# Swapping side chains in an antibody against a carrier domain-containing protein

The target was a carrier domain-containing protein from unclassified Gemmatimonadota.

Target sequence: MPVTEILERTRAYVRDNFLYMRPDFVLGDDDPLLAKGVIDSMGVMEMIGFLTSEFGIAVADEEVTEENLGSVSAIARFVSGKARQTEAA

Starting antibody Fv, numbered sequentially along each chain: VH: EVQLQQSGPELVKPGASVKVSCKASGYTFTKYQIYWVKQNHGESLEWIAYIMAILGSTFYNQKFQGKATVTLDKSSSTAFMHLNSLTSEDSAVYYCARSNRQLDFWGQGTLVTVSA VL: QAVVTQESALTTSPGETVTLTCRSSTGAVADGHYVNWVQEKPDHLFSGLIGVGNKRLPGVPARFSGSLTGDKAVLTITGAQTEDEAIYFCALLINNRWVFGGGTKLTVL

Here is the predicted structure of the unmutated complex.
């Protein structure tokens, strides 16, 4: 799956599930989702569920990090890397 | 049973520092945030900071930037709040509470008294 | 800088129905604010009453109910008891930060 499609789906998910009460919030791909108050602890767990169901990847406990999940662009890089690992196996 | 056990009361002089602990038990520590809350003179509540146990990420009320530092130790399921450069205005009861869109369980409070 | 506003004090009698209100300076209180009601009893005893979806937390008596009415969150105590004399805080989750109201001191005479 192209990284651009992963980005598009992730942007839509974040806007629909975490920003629906903030229609004027301009979401950038590199915006820190935690520091900007877009997601909370439950939001992180909901995001992991979305990534699993939408992109068919598994997220290990040690992979739950701000580096991997802290922005739309970080999530897209993480998903893209996981998809390549699954295909190589 | 869910429990948040805080460290005991502190009596200190102006300019000192304190470190308050909050030991969590009876639940999966990484599924919740730990909030630190100040109760001013037995009245209003004000959030100080919180730490996301799952990520270790910390967030501060701007009013408490530079005053408070929060940390955690996942292995002992314990959160900590360090308050520096204490003045009489910092005399209060301080609480930890767990949060996952609900503030269901609170620590018993830690009285901090700053007295010359 | 959201401000959450509650009545400072209310007085009721045993058996009466009393309502406590909670308003936000940022606009109408909505489901996405995850309104929580917290009770403070003497000796700094804090416990949650009402949580997500205006649901009573485990162990909370049925006389306590939460709702959203107009632009406000409302805590209703139907048939107040003398042990309900306490301070009641509402808290709203705004941009993933808890903002507390000033608390309502309820006296039951």
């Amino acid at each position: 799956m192209p990284v651009t499609e992963i980005l598009e789906r992730t942007r839509a998910y974040v806007r629909d599930n975490f920003l629906y009460m903030r229609p004027d919030f301009v979401l950038g791909d590199d915006d820190p989702l935690l520091a900007k108050g877009v997601i909370d602890s439950m939001g992180v767990m909901e995001m992991i569920g979305f990534l699993t169901s939408e992109f068919g990847i598994a997220v290990a406990d040690e992979e739950v990090t701000e580096e991997n999940l802290g922005s739309v662009s970080a999530i897209a890089r993480f998903v893209s890397g996981k998809a390549r690992q699954t295909e190589a196996a | 049973e869910v429990q948040l056990q805080q460290s005991g009361p502190e009596l200190v002089k102006p300019g000192a520092s304190v470190k308050v602990s909050c030991k969590a038990s009876g639940y999966t520590f990484t599924k919740y945030q730990i909030y630190w809350v100040k109760q001013n003179h037995g009245e209003s509540l004000e959030w100080i900071a919180y730490i996301m146990a799952i990520l270790g990420s910390t967030f501060y009320n701007q009013k408490f930037q530079g005053k408070a530092t929060v940390t955690l130790d996942k292995s002992s399921s314990t959160a900590f709040m360090h308050l520096n450069s204490l003045t009489s205005e910092d005399s209060a009861v301080y609480y930890c509470a767990r949060s996952n869109r609900q503030l269901d369980f609170w620590g018993q409070g830690t009285l901090v008294t700053v007295s010359a | 800088q959201a401000v959450v506003t509650q009545e400072s004090a209310l007085t009721t009698s045993p058996g009466e129905t009393v309502t406590l209100t909670c308003r936000s300076s940022t606009g109408a209180v909505a489901d996405g604010h995850y309104v929580n009601w917290v009770q403070e009893k003497p000796d700094h005893l804090f416990s949650g009453l009402i949580g997500v979806g205006n649901k009573r937390l485990p162990g909370v008596p049925a006389r306590f109910s939460g709702s959203l009415t107009g632009d406000k969150a409302v805590l209703t105590i139907t048939g107040a008891q003398t042990e309900d004399e306490a301070i009641y805080f509402c808290a709203l989750l705004i941009n993933n930060r808890w903002v507390f109201g000033g608390g309502t001191k309820l006296t039951v005479l």

All structures here were computed, so every effect on binding is a prediction rather than a measurement.

## 1. VH N100F

Per the model, binding after VH N100F fell far below that of the starting design, the first baseline. In CDR-H3, the asparagine had rested against target M42 and hydrogen-bonded to its backbone. A phenylalanine side chain cannot make that bond, which may have mattered, but the mutant gave no reliable complex to inspect. The swap was set aside.

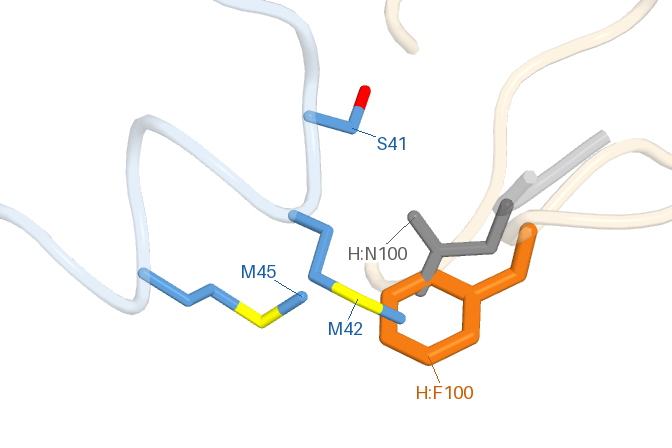
VH N100F overlaid on the baseline pose, with the old side chain gray, the new one orange, and target S41, M42 and M45 blue. Dashes in these pictures mark polar contacts in a single prediction; only those that persist from model to model count as bonds in the text.

## 2. VH A53L/VH N100F/VL N95L

VH A53L/VH N100F/VL N95L was flagged as probably binding more tightly than the baseline. VH F100 traded the hydrogen bond for packing against target S41, M42 and M45, whose methionines suit an aromatic ring. In CDR-L3, VL L95 gave up a hydrogen bond to target R22 but still lay against it and reached G37 too. VH position 53 made no lasting contact before or after.

Nearby, VH I54 gained contact with target M45, while VL N96 lost its bond to the target I39 backbone. Since VH N100F had fared badly alone, context evidently mattered, and no single swap could take the credit. This mutant became the baseline.

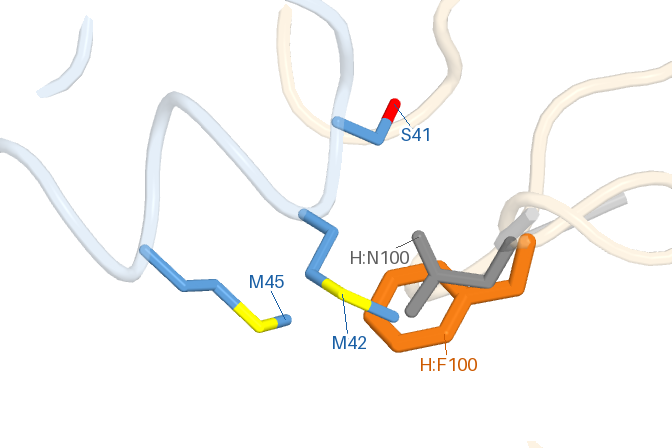
VH N100F within the triple mutant, beside target S41, M42 and M45.

## 3. VH R101A

VH R101A, when placed in the baseline, shifted predicted binding very unfavorably. This CDR-H3 arginine had formed salt bridges with target D40 and E46 and leaned on D40 and M42. Alanine has neither the charge nor the reach for that, which probably explained why no dependable complex emerged. The arginine stayed.

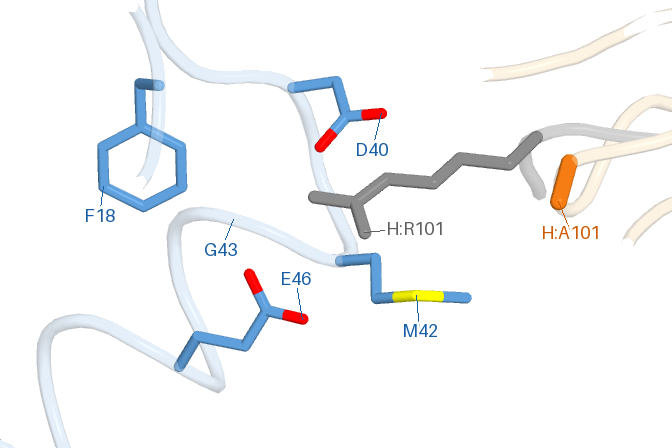
VH R101A overlaid on the baseline pose, near target D40, M42 and E46.

## 4. VL N96H

The VL N96H mutant was expected to bind far more weakly than the baseline. The CDR-L3 asparagine had sat against target G37 and D40, with a hydrogen bond from its own backbone to that of G37. Where two main chains approach so closely, a histidine ring may be too bulky, although the mutant's placement was too uncertain to confirm a clash. It was dropped.

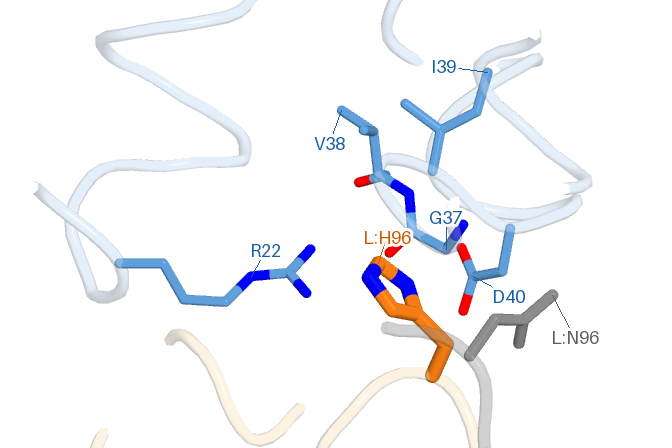
VL N96H beside target R22 and the G37 to D40 loop.

## 5. VH M52S/VH R101V/VL H33W

Due to VH M52S/VH R101V/VL H33W, the modeled interaction was severely undermined. In the baseline, VH M52 in CDR-H2 had covered target L34, D40 and S41, and VL H33 in CDR-L1 had touched target M21. Serine shortened the first side chain and tryptophan enlarged the second, while valine removed the charge that VH R101 had offered target D40 and E46. That last loss might have sufficed, given VH R101A, so the others could not be judged. None was kept.

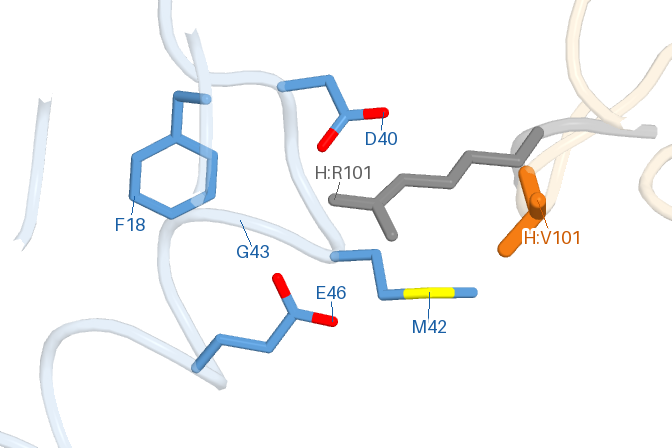
VH R101V overlaid on the baseline pose, near target D40, M42 and E46.

## 6. VH Y50D/VL A30D/VL L93G

With VH Y50D/VL A30D/VL L93G, the binder was predicted to hold the target much less firmly. The original residues had only grazed it: VH Y50 at target L34 and G37, VL A30 at target M21, and VL L93 at target D40. Such light contacts did not explain the loss. Removing two large side chains may have unsettled the binding loops, or the added negative charges may have been unwelcome. The baseline stood.

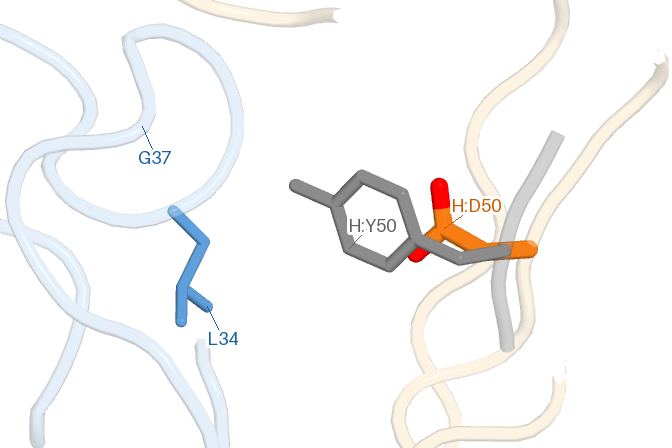
VH Y50D beside target L34 and G37.

## 7. VL N96S

Per the model, binding after VL N96S moved upward from the baseline. Serine kept the asparagine's main-chain bond with target G37 and its packing against G37 and D40, and added hydrogen bonds to the target backbone at G37 and I39. A short side chain ending in a hydroxyl seemed to fit this close approach better than an amide or a ring. The swap joined the baseline.

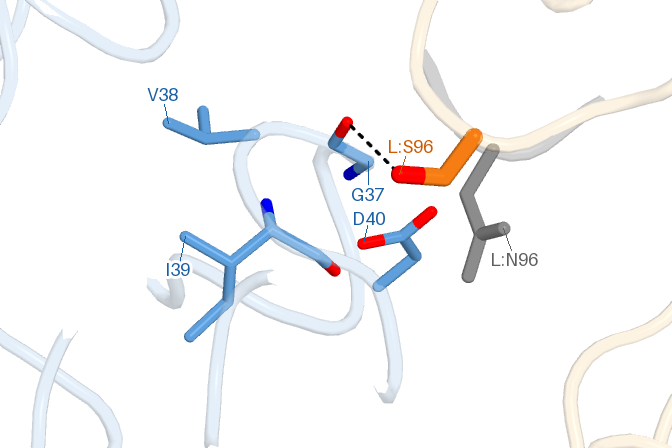
VL N96S beside target G37, V38, I39 and D40.

## 8. VL L95N

VL L95N was flagged as probably far looser in binding than the baseline. Leucine had been lying against target R22, F25 and G37, and restoring the starting asparagine left no trustworthy complex. This isolated one swap from the second mutant and showed that the current baseline depended on it, plausibly through nonpolar packing against the phenylalanine ring and the arginine's carbon chain. Leucine was retained.

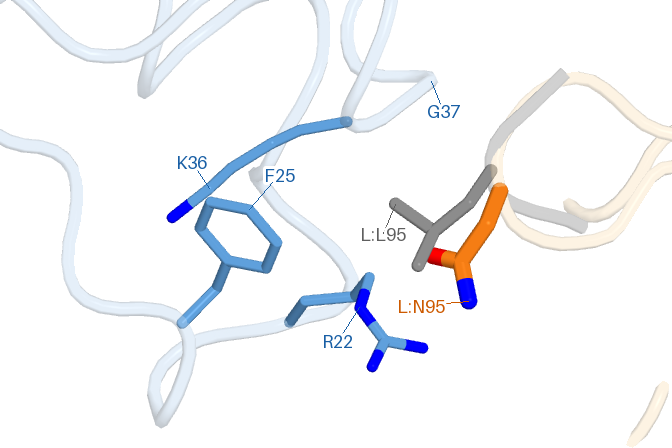
VL L95N overlaid on the baseline pose, near target R22, F25, K36 and G37.

## 9. VH F100L/VH R101Q/VL G32R

Placed in the baseline, VH F100L/VH R101Q/VL G32R shifted computed binding sharply for the worse. Leucine replaced the ring that had rested on target S41, M42 and M45. Neutral glutamine could not reproduce the salt bridges to target D40 and E46, and a large arginine appeared where VL G32 had skimmed target Y20 and M21. Any of these could have contributed, and all were discarded.

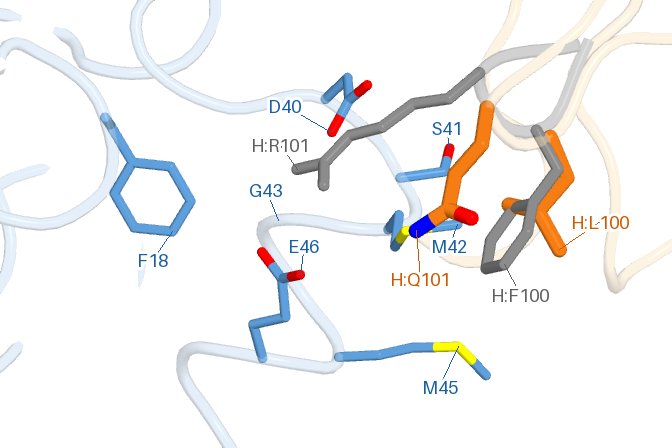
VH F100L/VH R101Q overlaid on the baseline pose, near target D40, S41, M42, M45 and E46.

## 10. VL S96A

The VL S96A mutant was expected to show weaker binding than the baseline. Alanine still touched target G37, but the hydrogen bonds to target G37 and I39 disappeared, including the one between main chains, as did contact with target D40. Alanine is serine without its hydroxyl, so the comparison suggested that small size alone was not enough. Serine stayed.

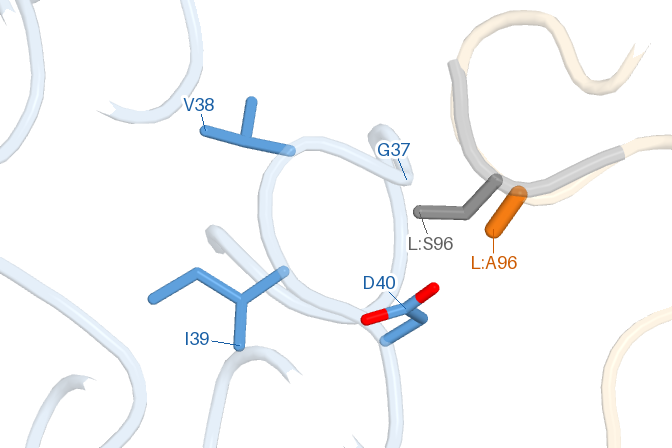
VL S96A beside target G37, V38, I39 and D40.

## 11. VL G32S

VL G32S greatly undermined the predicted interaction. This CDR-L1 glycine had only brushed target Y20 and M21, so its contacts offered little explanation. Glycine fits cramped spaces and adopts backbone angles that other residues resist, and either property might have been needed here. The swap was not kept.

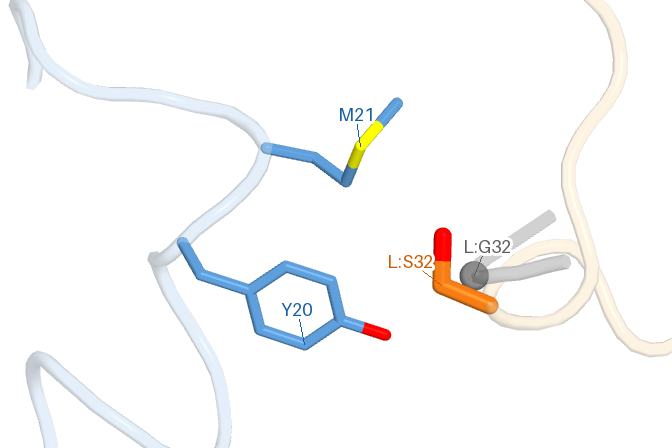
VL G32S beside target Y20 and M21.

## 12. VL I94F

With VL I94F, the modeled binder held the target less firmly. Phenylalanine packed against target R22, which isoleucine had scarcely reached, but its CDR-L3 neighbors changed too. VL L95 lost target R22 and picked up V38, while VL S96 lost target D40. The new contact apparently did not make up for disturbing the rest of the loop, and the baseline was unchanged.

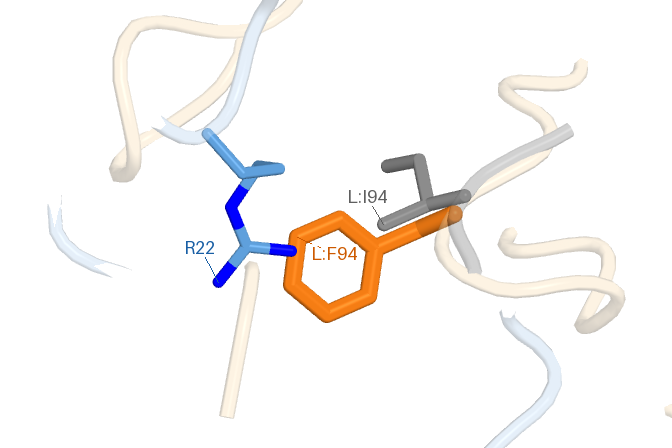
VL I94F beside target R22.

## 13. VH F59P/VH R101P/VL R97N

Per the model, binding after VH F59P/VH R101P/VL R97N dropped steeply from the baseline. VH F59 had lain against target L34 and A35, VH R101 had paired with target D40 and E46, and VL R97 had hydrogen-bonded to the target A35 backbone. Besides replacing these side chains, the swaps introduced two prolines, which could have distorted the binder's backbone. The causes could not be separated, and nothing was carried forward.

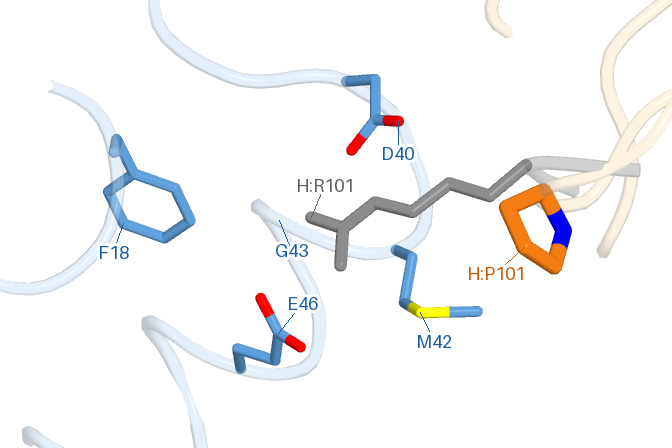
VH R101P overlaid on the baseline pose, near target D40, M42 and E46.

## 14. VL L93I

VL L93I was flagged as probably binding much more loosely than the baseline. The leucine's glancing contact with target D40 did not account for this. Isoleucine has the same size but branches closer to the backbone, so leucine's particular shape may have supported CDR-L3. The earlier mutant containing VL L93G was consistent with that reading. Leucine remained.

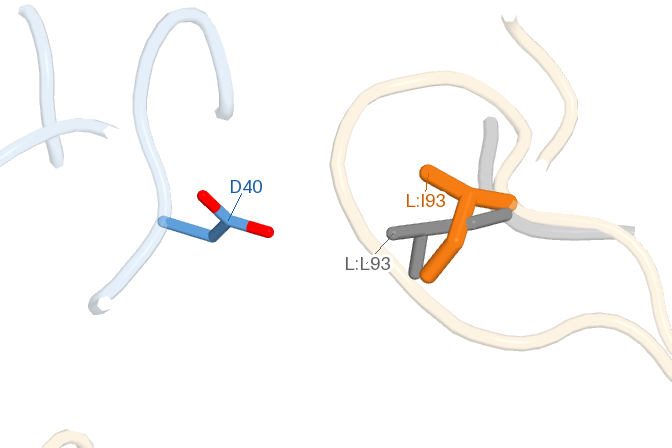
VL L93I overlaid on the baseline pose, near target D40.

## 15. VH Y32K

VH Y32K, when placed in the baseline, left predicted binding about where it was. Neither tyrosine nor lysine at this CDR-H1 position made a persistent contact with the target, which probably explained why a change of both shape and charge mattered so little. The swap was not adopted.

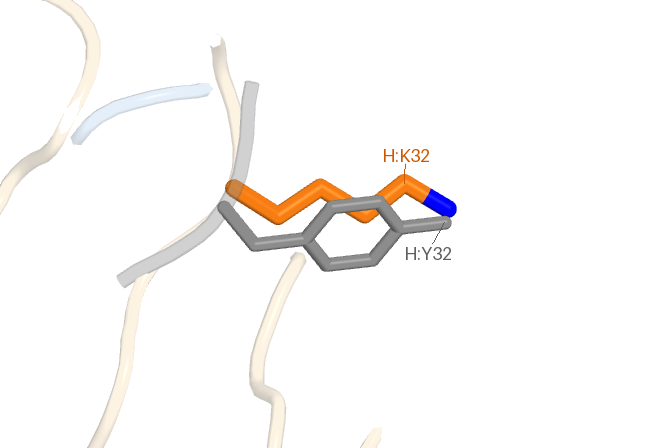
VH Y32K, with no target residue near enough to be drawn.

## 16. VH L55N

The VH L55N mutant was expected to bind far more weakly than the baseline. The CDR-H2 leucine had nestled against target L34, V64 and T65, a largely nonpolar patch. Asparagine is similar in size, but burying its amide without hydrogen-bond partners is costly, a likely reason that no convincing complex formed. The baseline was kept.

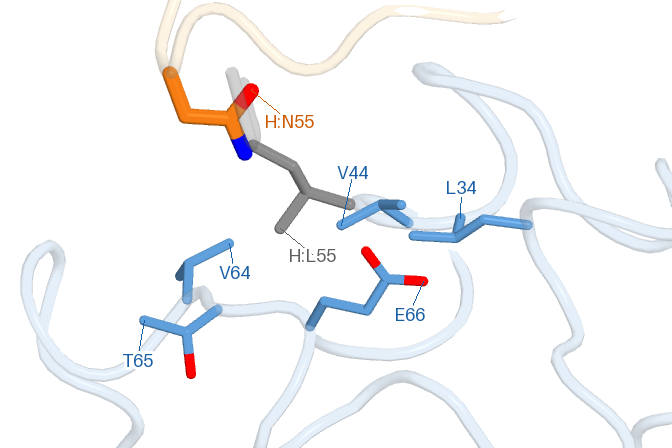
VH L55N overlaid on the baseline pose, near target L34, V44, V64 and T65.

## 17. VH L55V

Due to VH L55V, the computed interaction was reinforced. Valine preserved leucine's contacts with target L34, V64 and T65 and added V44, although VH I54 lost target V64 and VL S96 lost target D40. The more compact side chain, still nonpolar, may have let the loop settle better into the patch. The swap was kept.

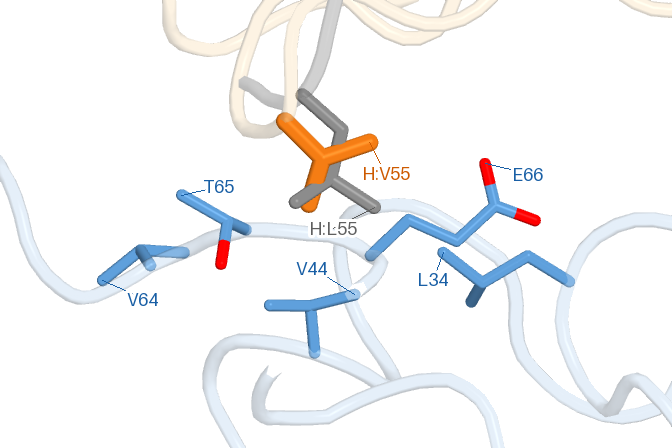
VH L55V beside target L34, V44, V64 and T65.

## What the target wants from a binder

The best design overall carried VH A53L/VH L55V/VH N100F/VL N95L/VL N96S. It was predicted to bind far better than the starting design, with a confidently modeled interface.

Its sequence: VH: EVQLQQSGPELVKPGASVKVSCKASGYTFTKYQIYWVKQNHGESLEWIAYIMLIVGSTFYNQKFQGKATVTLDKSSSTAFMHLNSLTSEDSAVYYCARSFRQLDFWGQGTLVTVSA VL: QAVVTQESALTTSPGETVTLTCRSSTGAVADGHYVNWVQEKPDHLFSGLIGVGNKRLPGVPARFSGSLTGDKAVLTITGAQTEDEAIYFCALLILSRWVFGGGTKLTVL

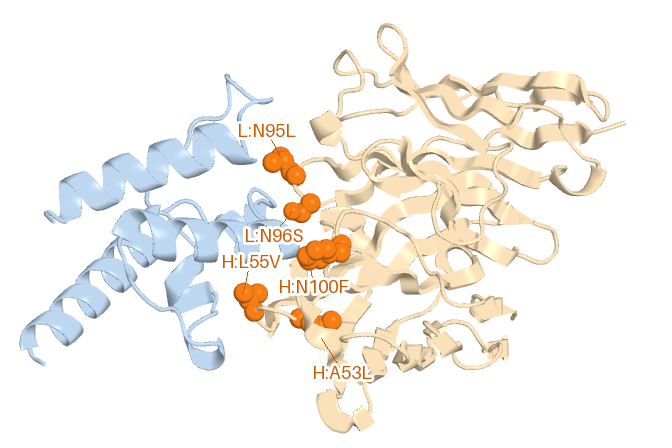
The whole final complex, with the target pale blue, the binder pale orange, and side chains that differ from the start as orange spheres.

The predictions favored arginine at VH 101, bridging target D40 and E46. Every mutant lacking it fared far worse, though only alanine was tested alone. They also favored a compact nonpolar residue at VH 55 for the patch around target L34, V44 and V64, leucine at VL 95 against target R22, G37 and V38, and a small hydrogen-bonding serine at VL 96 for the target backbone at G37. An aromatic ring at VH 100 fitted against target M42 and M45, but was favored only alongside other swaps.

Other contacts were never tested singly. VH Q33 and VH S57 hydrogen-bonded to target S41 and E66, respectively, and VL R97 to the target backbone at A35 and K36. VH M52, VH I54, VH F59 and VL H33 supplied further packing.

The predictions argued against losing the charge at VH 101, putting asparagine at VH 55 or VL 95, and adding rings at VL 94 or VL 96. They also favored leaving VL G32 and VL L93 alone: both hardly met the target, yet even modest swaps there were very costly.